Mutating a minibinder against translation initiation factor IF-3

The binder covers a patch of translation initiation factor IF-3, from a Planctomycetota bacterium, made of one face of a helix and the loops and helical turns beside it. This surface mixes nonpolar side chains with glutamines and charges of both signs.

Target sequence: MTQTYRVNRQIRVPEVRLIDHEGNQIGVVTIEDARRRADDANLDLVEVSPNVDPPVCRILDFGKFKYEQRKKEKGGAAKKHASQVKELRVRPAIGDHDLEYRIQQGRGFLSEGYKVQVVCVFKGRQMAHPQLGRQVIMEVVEKLSDICKVDGSPKLMGNRMTTLLVRK

The starting design is a helical minibinder of 82 residues: SEDEEIMRALMEEAKAIAEKMMAAETAEEGKKYLKELYNIYKRLEKIFDESDEVEEVGEELEKEFSALHDEGFEKLEELEAQ

Predicted structure:
Amino acid sequence: MTQTYRVNRQIRVPEVRLIDHEGNQIGVVTIEDARRRADDANLDLVEVSPNVDPPVCRILDFGKFKYEQRKKEKGGAAKKHASQVKELRVRPAIGDHDLEYRIQQGRGFLSEGYKVQVVCVFKGRQMAHPQLGRQVIMEVVEKLSDICKVDGSPKLMGNRMTTLLVRK
Amino acid sequence: SEDEEIMRALMEEAKAIAEKMMAAETAEEGKKYLKELYNIYKRLEKIFDESDEVEEVGEELEKEFSALHDEGFEKLEELEAQ
């Protein structure tokens, strides 16, 4: 649902509950007083809660407000990628800086709606210690847990341990 | 050697963390200690990869570390089952 906000002269009610540009609750004022205060601050008067009586208005930069609302609405792009999987490879002894880089890549993929398959690739003697793979995968999962959930337990197949992450 | 002494000190740190892991009462606590053990593993592995002097000691300590790490995960599984 597209959110449309009334601003400035589009607000046609006689009184509003006003919050100024510093966040102070001014209280109920006339629409003329609210517009004057917005003009004095060189900002916009925006009706943020139209369904209360009197409506709540804020003095703010409407361009910046719209930009932030559009960022929240980007969730629609996530549906386009929901069937696609991106791979995130790690090694059991991955360094902290490299691990953080991989986690940020995974966060980007999840934010765009991709599923992420975390793959821990073992080498040499590390194959005798599968718990190392569980450990590194657990680190990745915990760091991404705010945006994803795990689809199944980690599975060891050959020299790889994998788990699938899906967006919440 | 100096590298060997560092690796043995790291292993003593791992043993101390493993003792705390065995006394953990919540899964959150357990995960914290497993993360601490993992950080020690990464330091041990770095020395083992970069030093020519520690192959026999490194293999011994890696086996010892693996046993502690396995016990830690068994404890975590118990905590998660509560």

Binder helix 2 lies across target P92, A93 and D96, reaching R125 at one end and E139 at the other. Binder helix 3 runs from target R125 and H129 along the helix bearing Q131, L132, R134, Q135 and M138. All structures and outcomes here are computed predictions, and none is a laboratory measurement. Each variant is made from the running best and compared with it.

1. With F to M at position 73, the binder is predicted to bind more weakly. The original ring, on helix 3, rests against target Q131, R134, Q135 and M138. The variant cannot be placed reliably, so its contacts are unknown. A flexible methionine may cover this patch less well in the starting design, which remains the running best.

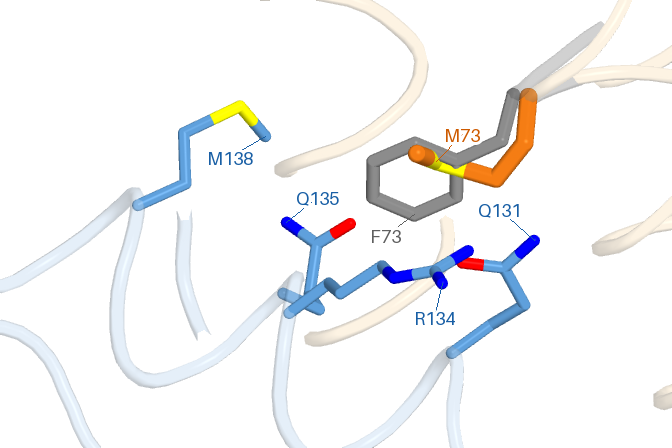
F to M at position 73, overlaid on the earlier design's pose near target Q131, R134, Q135 and M138, with the old side chain gray, the new one orange and target residues blue. These views use one predicted model apiece and draw its polar contacts as dashes; a bond that most other predictions lack is treated as absent in the text.

2. The mutation E to Q at position 62 is predicted to be neutral. Glutamate on helix 3 lies against target R125 and forms a salt bridge with it, whereas glutamine only grazes it. Elsewhere, binder K35 gains a salt bridge to target E139. Either the original ion pair is worth little or the new one offsets its loss. The mutation is not kept.

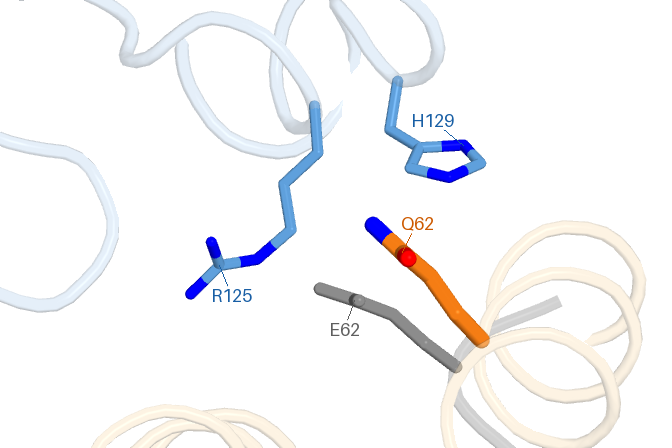
E to Q at position 62, with target R125 and H129.

3. Combining K to H at position 35, Y to M at position 38 and L to I at position 76 sends computed binding down. In the running best, binder K35 touches target E139, and binder L76 just reaches target M138. Binder Y38 hydrogen-bonds to the backbone of target P92 and leans on Q135, V136 and E139. Methionine cannot supply that hydroxyl, but with three mutations and no dependable model of the complex, the cause stays open. All are discarded.

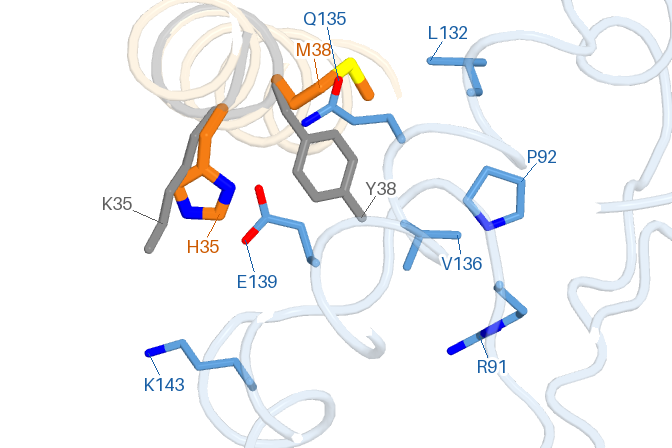
Y to M at position 38 and K to H at position 35, overlaid on the earlier pose near target P92, Q135, V136 and E139.

4. A variant with L to A at position 34, Y to E at position 38 and F to Q at position 73 is expected to be a weaker binder. Binder L34 meets target M138 and makes a backbone hydrogen bond to Q135, a residue that binder Y38 and F73 also touch. The variant's placement is uncertain. Together the mutations strip away much nonpolar surface and put an acid near target E139, either of which could matter. None is kept.

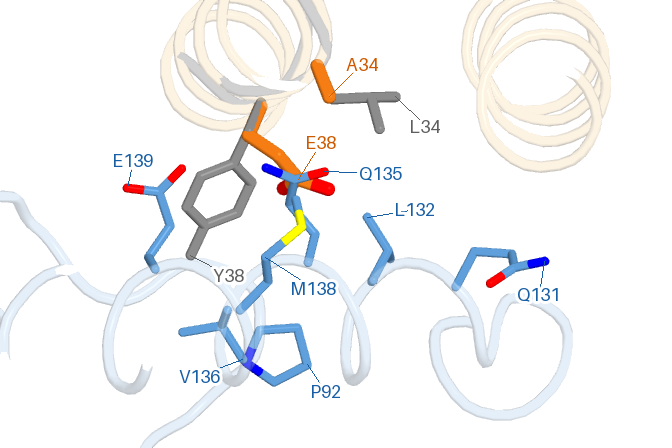
Y to E at position 38 and L to A at position 34, overlaid on the earlier pose near target P92, Q135, M138 and E139.

5. Changing E to K at position 62 is predicted to be deleterious. The glutamate's partner is target R125, so lysine would bring like charges together. No trustworthy pose emerges to confirm this, but repulsion would explain why reversing the charge costs something when removing it does not. The starting design stays.

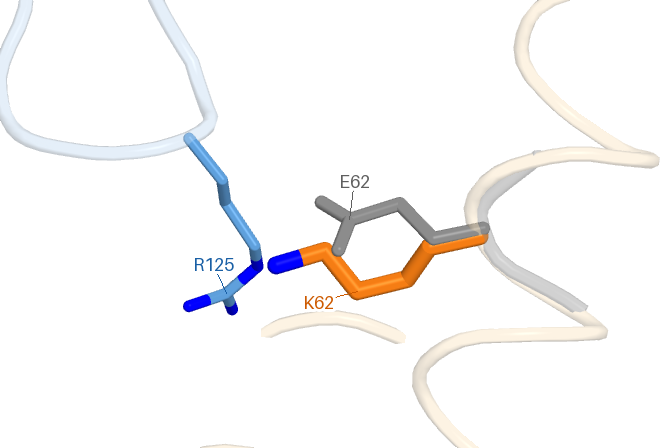
E to K at position 62, overlaid on the earlier pose beside target R125.

6. Computed binding goes down with Y to H at position 41, E to Q at position 45 and F to H at position 73. On helix 2, binder Y41 covers target A93 and L132, while binder E45 touches A93 and pairs with R125. The variant shrinks the rings at 41 and 73, makes them more polar and removes the charge at 45. It has no well-defined position on the target, and these effects cannot be separated. It is set aside.

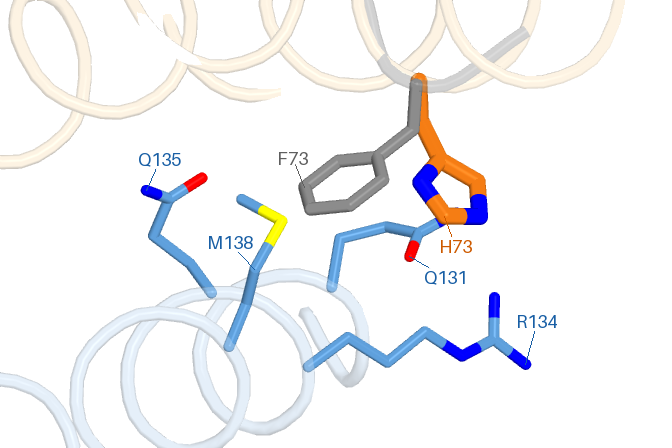
F to H at position 73, overlaid on the earlier pose among target Q131, R134, Q135 and M138.

7. With E to L at position 62, the design is predicted to bind more tightly. The salt bridge to target R125 disappears and leucine only brushes that residue, so direct contacts do not explain the gain. Leucine favors helices and is cheaper to shield from water than glutamate or glutamine, which may help here. This variant becomes the running best.

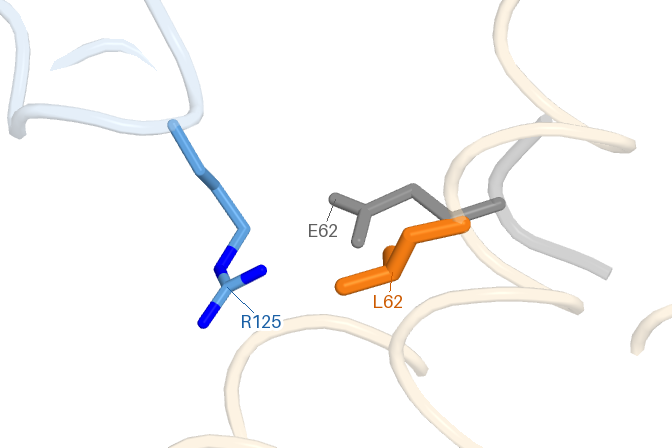
E to L at position 62, beside target R125.

8. The pair E to D at position 45 and F to M at position 48 is predicted to be beneficial. In the running best, binder E45 touches target A93 and hydrogen-bonds to Q126. Aspartate keeps the A93 contact and engages target R125 through a salt bridge and a hydrogen bond involving the backbone. Binder M48 lies against R125, as the phenylalanine did. An acid with a nonpolar neighbor plausibly suits arginine's charged tip and aliphatic stem, although neither mutation can be credited alone. Both are carried forward.

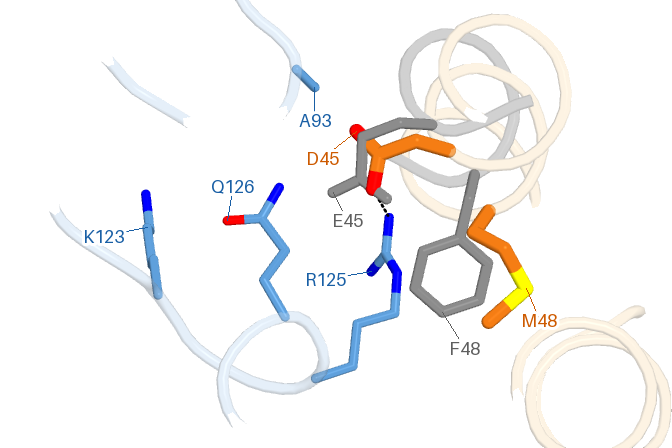
E to D at position 45 and F to M at position 48, with target A93, K123, R125 and Q126.

9. Computed binding goes up with D to S at position 70. Both side chains make only glancing contact with target Q131. The differences lie nearby on helix 3, where binder S66 and H69 gain hydrogen bonds to Q131, while H69 loses contact with target L132. A small, uncharged residue may let Q131 settle against these neighbors. S70 joins the running best.

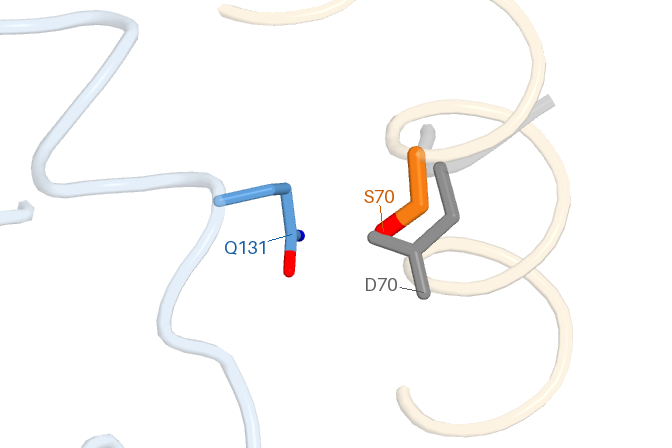
D to S at position 70, beside target Q131.

10. The single mutation Y to M at position 38 gives what is expected to be a weaker binder. Methionine keeps the contact with target Q135 and adds L132, but gives up the hydrogen bond to the P92 backbone. Binder L34, K35 and Y41 gain interactions with target Q135, D96 and P92, respectively, while binder K35, H69 and F73 lose interactions with target E139, Q131 and M138. In this background the losses appear to outweigh the gains, and tyrosine stays.

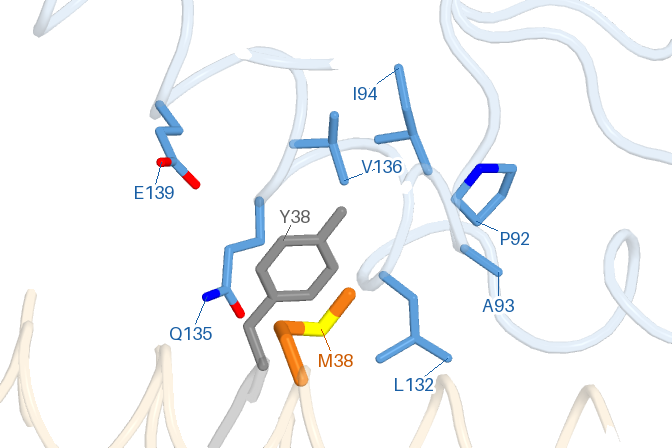
Y to M at position 38, with target P92, L132, Q135, V136 and E139.

11. Together, E to K at position 5, G to A at position 72 and E to K at position 74 are predicted to be strongly deleterious. None of these positions has lasting contact with the target, before or after. Yet binder S66 and H69 lose their hydrogen bonds to target Q131 and binder K35 leaves E139, while binder L34 and Y38 gain contacts on the target helix. Altered helix packing or the added positive charge could be responsible, but the contacts do not settle it. The variant is dropped.

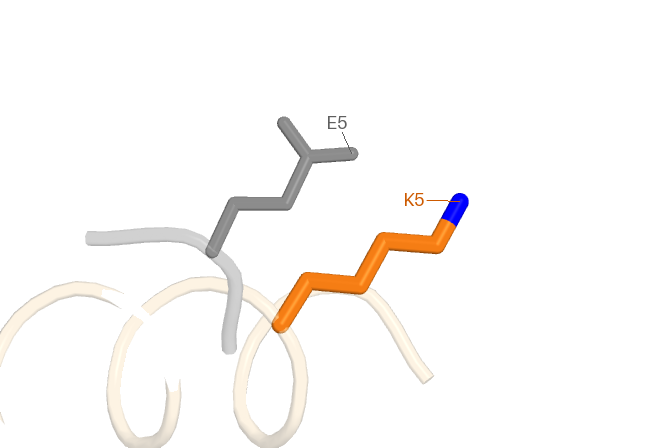
E to K at position 5, with no target residue near enough to be drawn.

12. With F to E at position 73, the design is predicted to bind much more weakly. Glutamate forms a salt bridge with target R134 and still touches Q131, but abandons Q135 and M138. Binder H69 also loses interactions with Q131 and Q135, and binder K31 loses its salt bridge to target E142, despite some new contacts elsewhere on helix 2. The new ion pair seems a poor exchange for nonpolar cover of the target helix. Phenylalanine is retained.

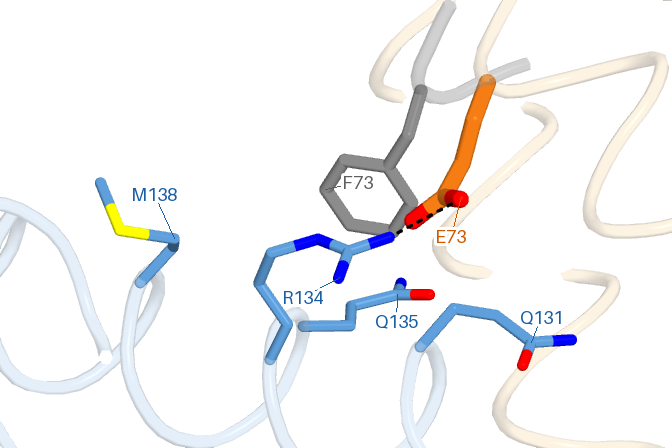
F to E at position 73, with target Q131, R134, Q135 and M138.

13. Combining M to V at position 11, Y to M at position 38 and F to M at position 73 is expected to give a stronger binder. Position 11, on helix 1, stays clear of the target. Binder M38 trades the hydrogen bond to target P92 for contact with L132, and binder L34, K35 and Y41 make the same gains as in variant 10. Binder M73 covers target R134 and Q135 but not Q131 or M138, and binder E77 loses a salt bridge to R134. Each methionine was unfavorable alone in an earlier background, so context evidently matters. They may accommodate each other around target Q135, or V11 may adjust the fold. All three pass into the running best.

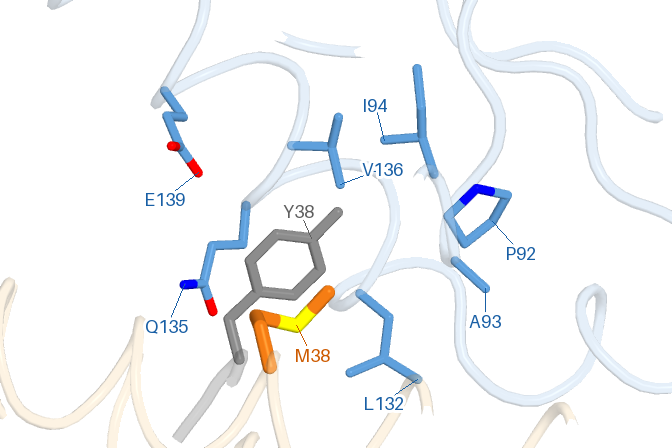
Y to M at position 38, shown with target P92, A93, L132 and Q135.

14. Replacing L with Q at position 62 lowers computed binding. Leucine by now rests against target H129, whereas glutamine only skims H129 and R125. Binder Y41 gains a hydrogen bond to target Q126, but binder M73 loses contact with R134. Together with variants 2, 5 and 7, this suggests that the site prefers a nonpolar side chain. L62 stays.

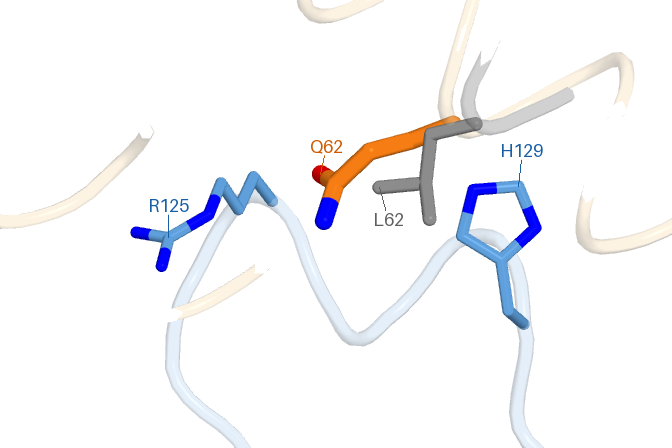
L to Q at position 62, with target R125 and H129.

15. Computed binding is essentially unchanged by D to E at position 45. Glutamate keeps the contact with target A93 and the salt bridge to R125, but not the backbone hydrogen bond. Binder K31, L62 and M73 also slip away from target E142, H129 and R134, respectively. Either acid appears adequate here, which cautions against attributing the gain in variant 8 to aspartate alone. The running best keeps D45.

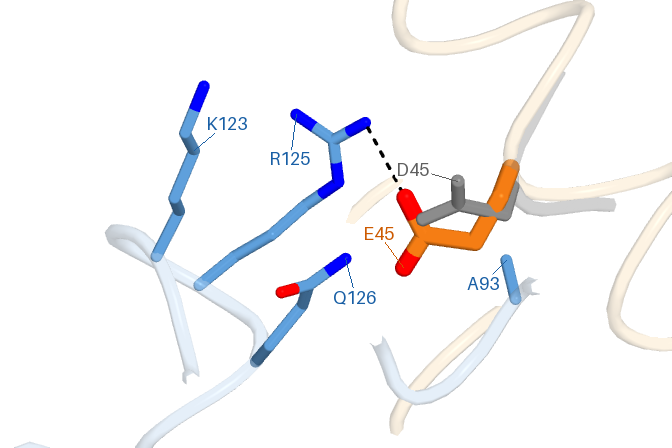
D to E at position 45, with target A93, K123, R125 and Q126.

16. A variant with K to N at position 42 and H to N at position 69 is expected to be a far weaker binder. Binder N42 still touches target A93, but exchanges the salt bridge with D96 for a hydrogen bond to the I94 backbone. Binder N69 preserves the hydrogen bond to target Q135 without the ring's packing against Q131, L132 and Q135. Binder K31, L34 and S66 lose interactions too. Hydrogen bonds seem unable to replace the lost charge and bulk, though each mutation's share is unknown. Neither is kept.

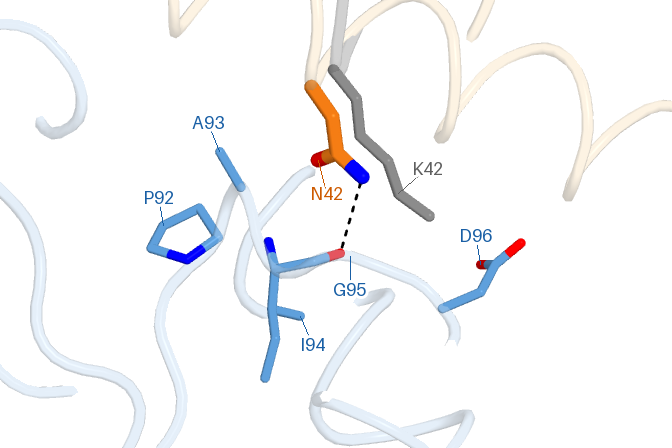
K to N at position 42, with target A93, I94, G95 and D96.

17. Computed binding falls sharply with M to N at position 38, M to F at position 48 and H to Y at position 69. In the running best, binder M38 and H69 both meet target L132 and Q135, and binder M48 lies against R125. The variant's binding mode is unresolved. Asparagine may be too short and polar beside L132, or tyrosine too large for the histidine's place. Phenylalanine at 48 was compatible with earlier complexes, but cannot be cleared here. The variant is discarded.

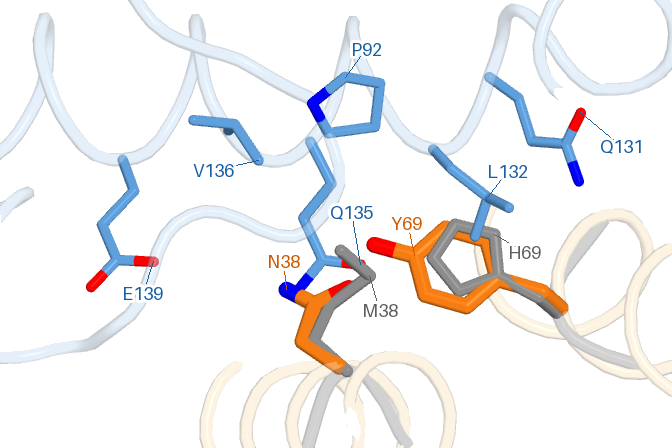
H to Y at position 69 and M to N at position 38, overlaid on the earlier pose near target P92, Q131, L132 and Q135.

The best design overall is variant 13, which differs from the start at V11, M38, D45, M48, L62, S70 and M73. It is predicted to bind far more tightly than the starting design, and its interface is modelled with confidence.

Final sequence: SEDEEIMRALVEEAKAIAEKMMAAETAEEGKKYLKELMNIYKRLDKIMDESDEVEEVGEELLKEFSALHSEGMEKLEELEAQ

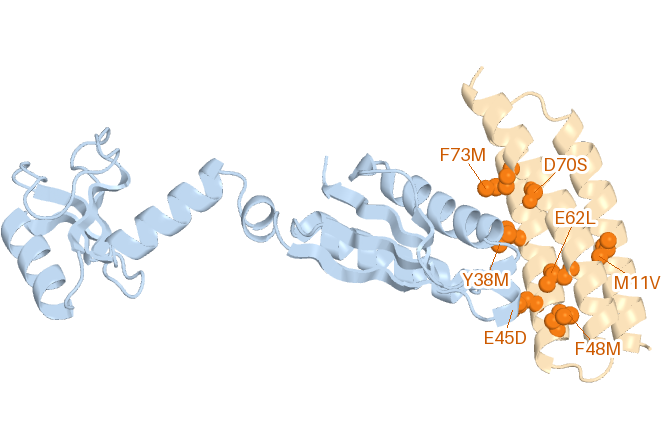
The whole final complex, with the target pale blue, the binder pale orange and the side chains that differ from the start as orange spheres.

Against this target, the predictions favor a nonpolar center around target L132 and Q135, carried by binder positions 38, 41, 69 and 73. Positions 38 and 73 take sizeable hydrophobic side chains, with the methionines favored only when introduced together and alongside V11. Y41 covers target P92, A93 and L132, and H69 supplies both packing and a hydrogen bond to Q135, although neither was mutated alone. Serines at binder positions 66 and 70 hydrogen-bond to target Q131 in the final model.

Around that center, the predictions favor matched charges. Target R125 is met by either acid at binder position 45, with M48 alongside and binder D49 bridging to both K123 and R125. Binder K31, K35 and K42 face target E142, E139 and D96. Position 62, between target R125 and H129, does best with leucine, even though an acid can form a salt bridge there.

The predictions disfavor lysine at binder position 62, glutamate at 73, and combinations that make the central side chains smaller and more polar. They also argue against treating positions outside the interface as free to change, or judging a mutation apart from the design that carries it.